# Reading mutations at the surface of a Leptospira HD domain protein

The binder in this study covers a mostly helical surface of an HD domain-containing protein from Leptospira. Leucine and aromatic side chains lie there among acidic residues and a few basic ones. The structures and verdicts below all come from computer prediction, not laboratory measurement.

Target sequence: MNRVFLDSWKDGIQLLKDLKASRSLINHHELVIETAEKILDRLPTVVKHLIDRDSVLIGCSVHDIGKIIKPAEENKPGKNHELAGRDLLLSLGISPKIARYCMIHSLPEEKLYLEELFVGIADNLWKGSRDLTKELCFYQKSTALLNHKDELLFKKLDDVFERISDENFRSYKEYLKVNRVSV

Starting design, a 73-residue minibinder: MSRLERLRRRGGLAAMVLYFKAVGELALEGSSAGISEEDIERGRRILRRYAERHDIDIDVDDLVDAVVEEVER

The predicted pose of the binder on its target:
């Protein structure tokens, strides 16, 4: 029995490498982590305090690990790789809380915890896409947890996500141009 | 059933997103004298651009009118 301990997102990335994840899959996780860090740096302070930074970054680092077991070549949401990822992490002795990050697209948004919604948001923003359903649910759960009503909170969050989406989309387009250029 | 509730039913989640966006944008424009026509028109432009950008098929003008009525009650 090989037990794995995830103390940081770097341990999650190392786990992917140890399990022979493709370079593309590792790069995906790294981009999602980078995006999560951008979000955390720009969130309103009261919302940031609702989120365990280490937990969400670990979640970002392993959320798609099940693609090692179920390598899909088609761009489709997959329930099979999500279950495989959760089960893999559990088999390595990783907590159910962390393993549940693999399930963020299989579970209804109302059943996701705030930090799971956060990871799902980052998993779209990295390429300049937005998951407005998860963003709305994130806003609603944040509001429920705060003792103070802020009528501007949705706008503040939306501005953060829109700016990061724009920045990342420009970076994504530049990456596509460079990689499509052939001799 | 209020106008806002009808919009929410027809548009579902997309209507809820636009509603909260509108509340946020128009709350910035509010004053002790109420929301001016200029502020309302600015809000409409912002929300039309937002709906277009995110491919949201909701009557923005009707939504803004409903939000303004709610705020000014």
């Amino acid at each position: 029995m090989n037990r794995v301990f995830l103390d940081s997102w770097k341990d999650g990335i190392q786990l992917l490498k140890d399990l022979k994840a493709s370079r593309s899959l590792i790069n995906h996780h790294e981009l999602v982590i980078e995006t999560a860090e951008k979000i955390l740096d720009r969130l309103p302070t009261v919302v940031k305090h609702l989120i365990d930074r280490d937990s969400v970054l670990i979640g970002c680092s392993v959320h798609d690990i099940g693609k090692i077991i179920k390598p899909a070549e088609e761009n489709k949401p997959g329930k099979n790789h999500e279950l495989a990822g959760r089960d893999l992490l559990l088999s390595l002795g990783i907590s159910p809380k962390i393993a549940r990050y693999c399930m963020i697209h299989s579970l209804p948004e109302e059943k996701l915890y705030l930090e799971e919604l956060f990871v799902g948001i980052a998993d779209n923003l990295w390429k300049g896409s937005r998951d407005l359903t998860k963003e709305l649910c994130f806003y609603q759960k944040s509001t429920a947890l705060l003792n103070h009503k802020d009528e501007l909170l949705f706008k503040k969050l939306d501005d953060v996500f829109e700016r990061i989406s724009d920045e990342n989309f420009r970076s994504y387009k530049e990456y596509l141009k460079v990689n499509r250029v052939s001799v | 059933m209020s106008r806002l509730e009808r919009l929410r039913r027809r548009g579902g989640l997309a209507a809820m997103v636009l509603y909260f966006k509108a509340v946020g944008e128009l709350a910035l424009e509010g004053s002790s004298a109420g929301i001016s026509e200029e502020d309302i028109e600015r809000g409409r432009r912002i929300l039309r651009r937002y709906a277009e950008r995110h491919d949201i098929d909701i009557d923005v003008d009707d939504l803004v009118d409903a939000v303004v009525e709610e705020v000014e009650r």

The binder meets this surface with its second and third helices. From helix 2, Phe20 rests against the target's Leu136, Tyr139 and Phe154, and Val17 also touches Leu136. From helix 3, Tyr50 hydrogen-bonds to the target's Asp158. Each variant is made from the best design so far and compared with it.

## 1. G24E

Is the G24E variant worth synthesizing if the goal is tighter binding?

No, it is predicted to bind far worse. The binder's Gly24, in helix 2, only grazes the target's Glu151, Leu152 and Lys155. With glutamate there, the binder has no reliable placement. Glycine probably allows a close approach that a long side chain obstructs, and a negative charge near Glu151 may add repulsion. Gly24 stays.

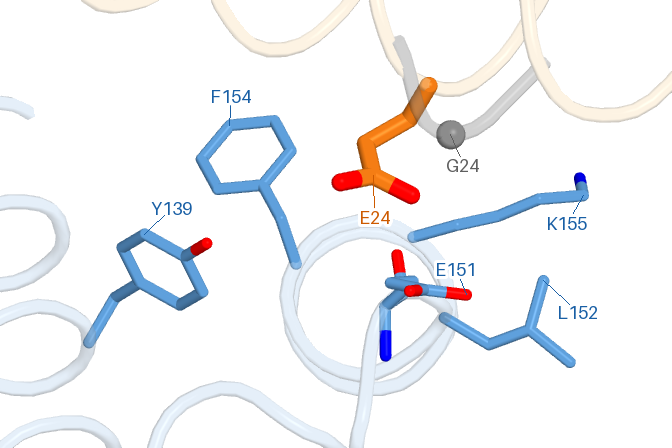
G24E near target Glu151, Leu152 and Lys155, with the old side chain in gray, the new one in orange and target residues in blue. The close-ups each come from a single predicted structure, whose polar contacts are dashed; a bond that most other predictions lack is treated as absent in the text.

## 2. R53Y

If R53Y is made, is the result a stronger or weaker binder?

Weaker, according to the prediction. Arg53, on the binder's helix 3, lies against the target's Glu162 and forms salt bridges with it and Asp166. The tyrosine variant cannot be positioned with confidence. A neutral ring is likely a poor substitute for a positive charge facing these acids, so Arg53 is retained.

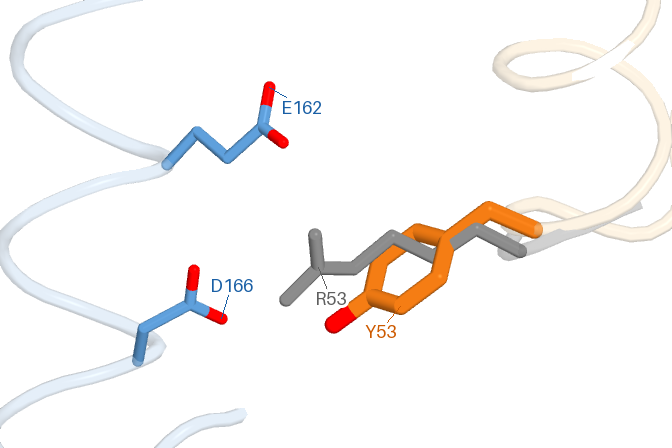
R53Y beside target Glu162 and Asp166.

## 3. L13K

Does L13K improve binding to the target?

Yes, predicted binding improves. Leu13, in the binder's helix 2, packs against the target's Thr133 and Leu136. Lysine, with its hydrocarbon stem and charged tip, keeps that packing and adds a salt bridge to the target's Glu110. Leucine may be poorly suited to this partly polar spot, though this comparison cannot separate the benefit of removing it from that of adding lysine. L13K joins the best design so far.

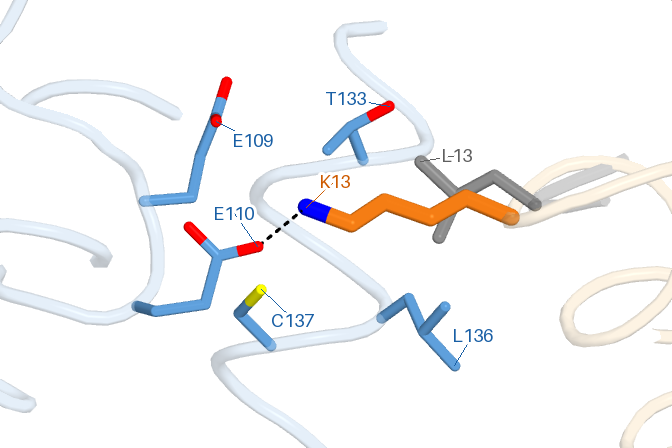
L13K with target Glu110, Thr133 and Leu136.

## 4. M16I/E41D/H54N

Does M16I/E41D/H54N leave the target bound more firmly than the best design so far does?

No, much less firmly in the prediction. In the binder's helix 2, Met16 brushes the target's Leu136 and Gln140, whereas isoleucine packs on Leu136. Position 41, in helix 3, makes no lasting target contact with either acid. In the same helix, His54 lies against the target's Arg130 and Leu132, and the smaller asparagine keeps only Leu132.

Elsewhere, binder Glu25 gains a salt bridge to target Lys155, while binder Lys21 loses its packing on target Phe154. The lost contacts may matter, but no single mutation can be blamed. All three are dropped.

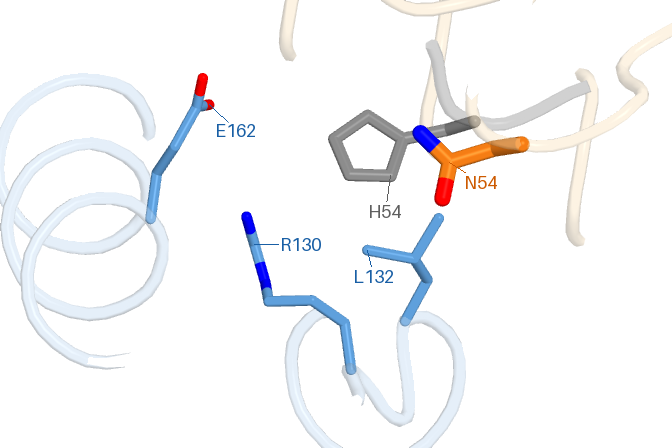
H54N near target Arg130, Leu132 and Glu162.

## 5. K21R

Suppose someone swaps in K21R. Is that an upgrade for binding?

No, the prediction is more of a wash. Lys21, in the binder's helix 2, packs on the target's Phe154 and forms a salt bridge with Asp158. Arginine keeps both roles and also pairs with Asp159, while binder Val17 gains contact with Phe154. However, arginine also lies against the target's Lys155, bringing positive charges together. The gains and the repulsion may cancel. Lys21 stays.

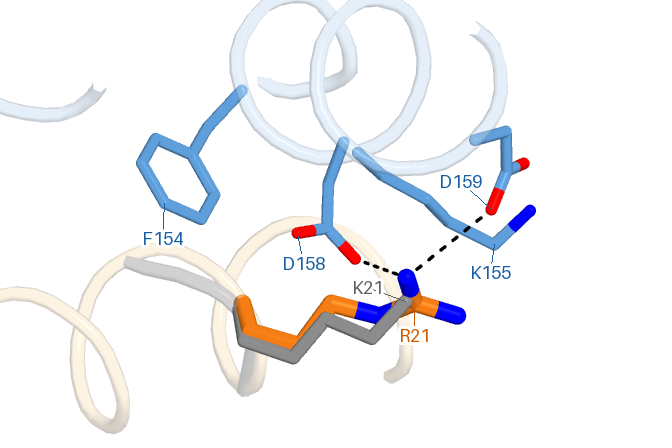
K21R among target Phe154, Lys155, Asp158 and Asp159.

## 6. A27M

Is A27M worth making in pursuit of tighter binding?

Probably not, since predicted binding looks unchanged. Ala27, in the binder's helix 2, packs against the target's Glu151. Methionine is larger yet only skims Glu151 and Leu152, suggesting that it finds no pocket to fill. A salt bridge appears between binder Glu25 and target Lys155, with no overall gain. Ala27 is kept.

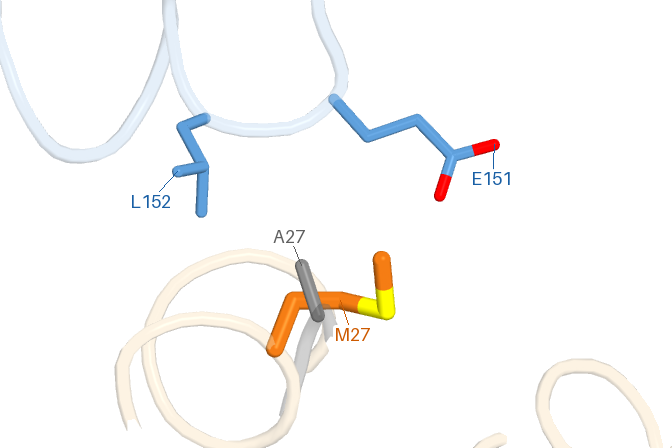
A27M beside target Glu151 and Leu152.

## 7. K21I

Would you call the K21I variant a stronger or weaker binder?

Much weaker, as modelled. The binder's Lys21 offers a hydrocarbon stem to the target's Phe154 and a positive tip to Asp158. With isoleucine, no dependable binding arrangement emerges. Since arginine is tolerated here, the likely requirement is length with positive charge, which a short, branched hydrophobe cannot supply. The mutation is discarded.

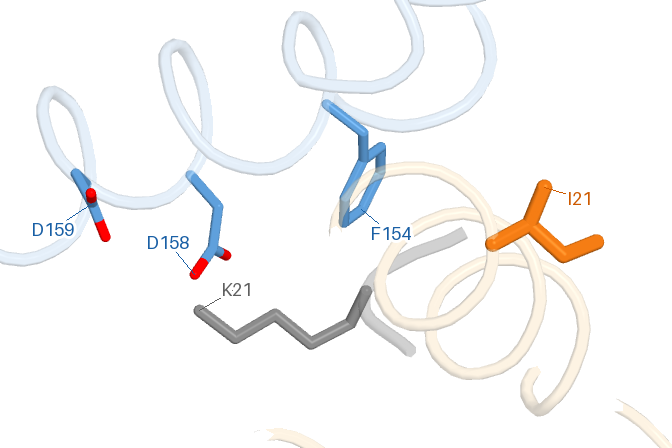
K21I laid onto the earlier design's pose, near target Phe154, Asp158 and Asp159.

## 8. E25Q

Does E25Q help the binder hold the target?

No, it makes predicted binding far worse. Glu25, in the binder's helix 2, packs on the target's Lys155 but also sits near the like-charged Asp159. Glutamine keeps the shape and removes the charge, and the binder's placement becomes uncertain. Attraction to Lys155 may therefore matter more than repulsion from Asp159. Glu25 remains.

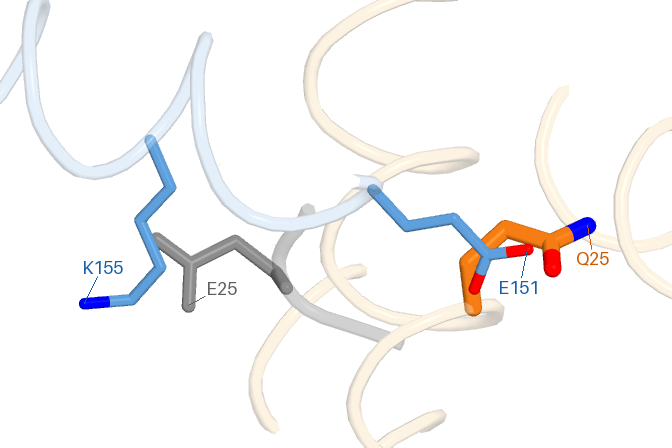
E25Q laid onto the earlier design's pose, near target Glu151 and Lys155.

## 9. K13A

With K13A, is the target held more firmly than by the best design so far?

No, about as firmly in the model. Alanine at binder position 13 gives up lysine's salt bridge to the target's Glu110 and makes only slight contact with Thr133 and Leu136. That bridge thus seems dispensable, and the earlier gain from L13K may owe more to removing leucine. The contacts do not show why leucine fares worse. Lys13 is carried forward.

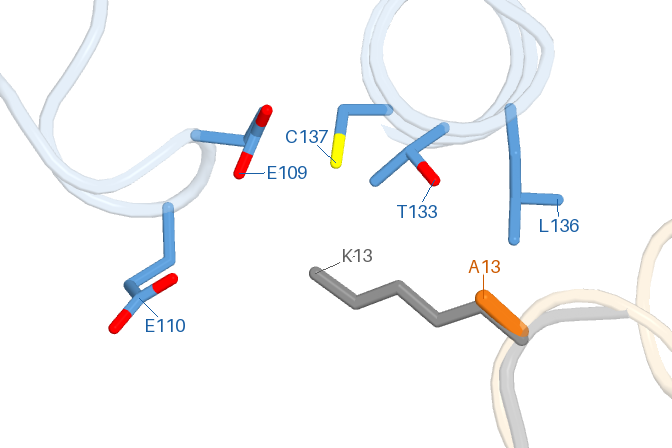
K13A with target Glu110, Thr133 and Leu136.

## 10. M16K

Suppose M16K is introduced. Does that count as an upgrade?

No, it is a predicted downgrade. The binder's Met16 lightly touches the target's Leu136 and Gln140. Lysine packs on Leu136, but the binder's Lys13, a helical turn away, loses its own contact with that residue. The lysines may repel each other, or a charge may sit poorly against the leucine. Met16 is kept for now.

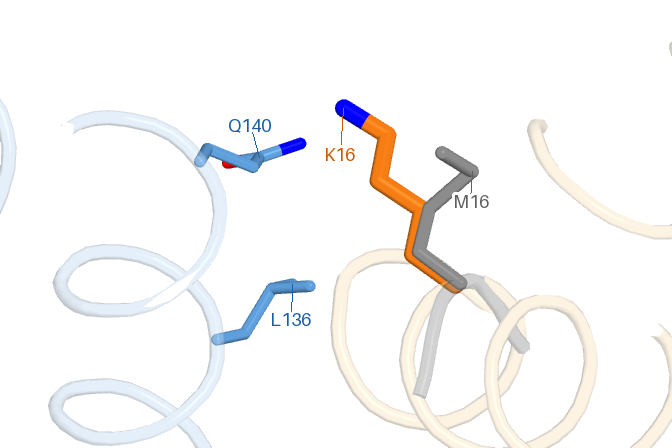
M16K beside target Leu136 and Gln140.

## 11. E25D

If tighter binding is the aim, does E25D merit synthesis?

No, it is expected to bind far worse. Aspartate at binder position 25 forms a salt bridge with the target's Lys155 but loses glutamate's packing against it. Binder Lys21 also comes away from target Phe154. The shorter acid may reach its partner only at the expense of the surrounding fit. Together with E25Q, this suggests that both length and charge matter, and Glu25 stays.

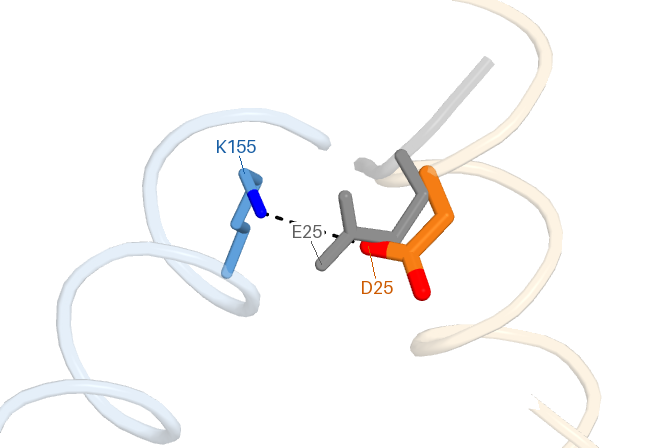
E25D beside target Lys155.

## 12. R8L/M16Q/E29M

Does R8L/M16Q/E29M give a stronger or weaker binder?

Stronger, by prediction. Binder positions 8, in helix 1, and 29, in helix 2, have no persistent target contact before or after. At position 16, methionine's light touch gives way to glutamine packing on the target's Leu136 and hydrogen-bonding to Gln140. Binder Glu25 also gains a salt bridge to target Lys155, although binder Lys21 now sits near that same positive charge.

A neutral amide suits a spot between a leucine and a glutamine, making M16Q a plausible contributor, but its effect is not isolated. All three mutations enter the best design so far.

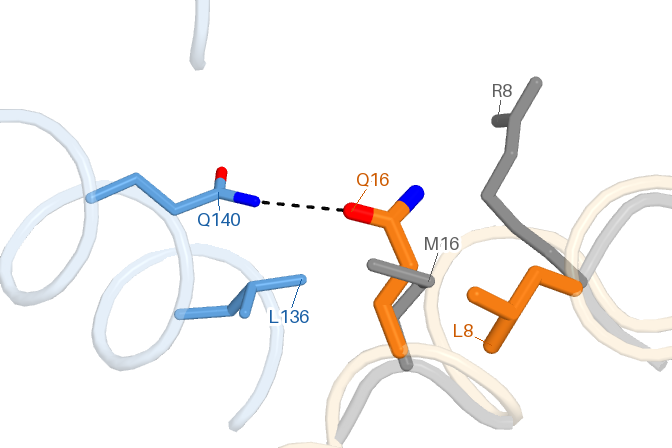
M16Q and R8L, shown with target Leu136 and Gln140.

## 13. Q16A/V17F/H54N

Does Q16A/V17F/H54N improve binding?

No, computed binding is far worse. Alanine at binder position 16 loses the hydrogen bond to the target's Gln140 and scarcely reaches Leu136. Next along helix 2, Val17 packs on the target's Leu132 and Leu136, while phenylalanine keeps Leu132 and trades Leu136 for Phe154. Asparagine at binder position 54 touches Leu132, as histidine does.

Binder Tyr50 loses both its packing and its hydrogen bond with target Asp158, and binder Glu25 approaches that acid. Binder Lys21 does escape the like charge of target Lys155. The bulky ring may shift the interface, but the three effects cannot be separated. None is kept.

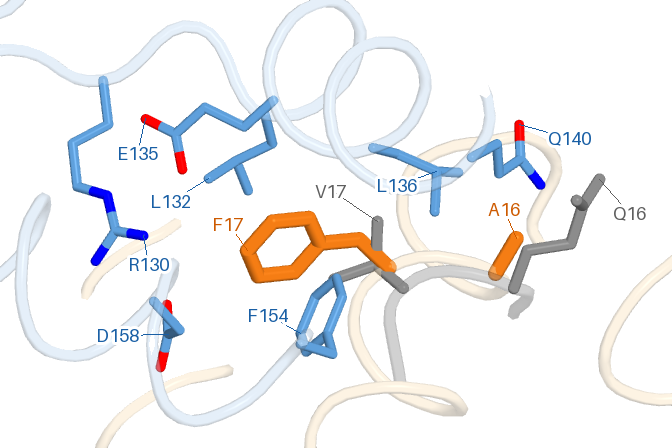
V17F and Q16A near target Leu132, Leu136, Gln140, Phe154 and Asp158.

## 14. K21N

Might K21N leave the target more firmly bound?

No, the predicted hold is much less firm. The binder's Lys21 packs on the target's Phe154 and pairs with Asp158, despite the nearby Lys155. With asparagine, the prediction no longer settles convincingly on a complex. As with isoleucine, lost reach and charge are the likely cause, and polarity alone seems insufficient. Lys21 is retained.

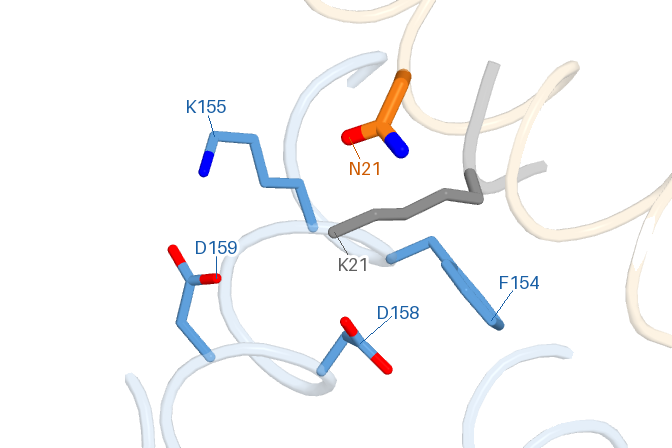
K21N laid onto the earlier design's pose, near target Phe154, Lys155, Asp158 and Asp159.

## 15. L28A

Suppose someone swaps in L28A. Is binding better for it?

Yes, it is a predicted upgrade. Leu28, in the binder's helix 2, packs against the target's Leu152 and Lys155, whereas alanine keeps only Lys155. Binder Lys21 is also no longer close to Lys155's positive charge. The smaller side chain may let the helix settle with less crowding and repulsion, outweighing the lost hydrophobic contact. L28A is kept.

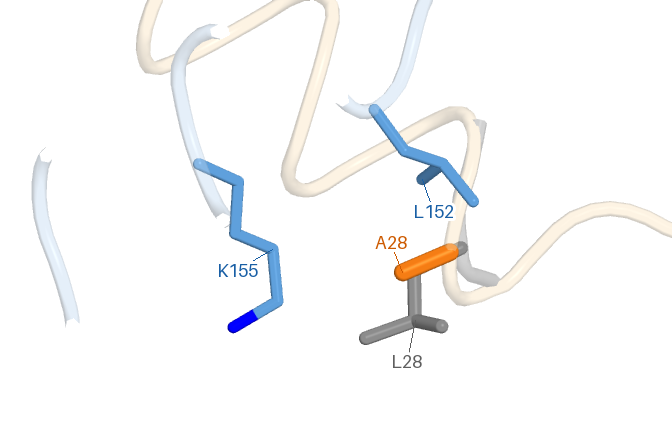
L28A beside target Leu152 and Lys155.

## What this target wants from a binder

The best design overall carries R8L/L13K/M16Q/L28A/E29M. It is predicted to bind far better than the starting design, and its interface is modelled with confidence.

Final design: MSRLERLLRRGGKAAQVLYFKAVGELAAMGSSAGISEEDIERGRRILRRYAERHDIDIDVDDLVDAVVEEVER

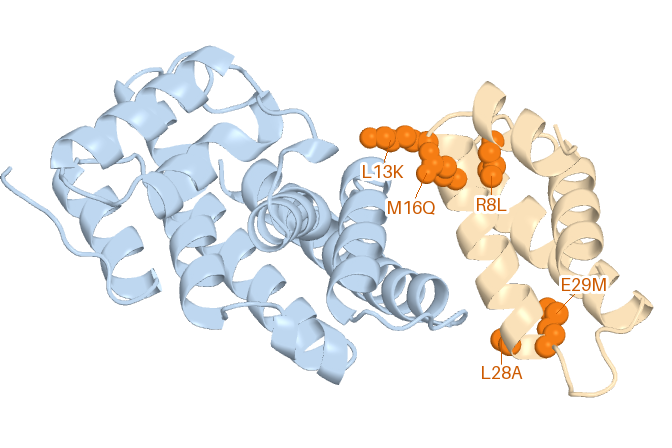
The whole final complex, with the target in pale blue, the binder in pale orange and side chains that differ from the start as orange spheres.

The predictions favor a helix 2 that covers the target's hydrophobic residues and matches the charges around them. Binder Val17 and Phe20 cover target Leu132, Leu136, Tyr139 and Phe154, although neither is tested alone. Binder position 21 wants lysine or arginine, reaching along Phe154 to Asp158. Position 25 wants glutamate against the target's Lys155. Glycine at 24 and alanine at 28 suggest that small residues suit the stretch facing target Leu152.

At binder position 13, lysine and alanine serve about equally well, while enlarging Ala27 to methionine gains nothing. Glutamine at 16 pairs with the target's Gln140, though its apparent benefit comes in company with other mutations. On helix 3, the predictions favor Arg53 facing target Glu162 and Asp166. Tyr50 at target Asp158 and His54 at target Arg130 and Leu132 complete the modelled interface.

The predictions argue against short, neutral residues at binder position 21, shortening or neutralizing Glu25, glutamate at 24, lysine at 16, tyrosine at 53, and leucine at 13 or 28. V17F and H54N call for caution, but they appear only in combinations, so their individual effects remain unknown.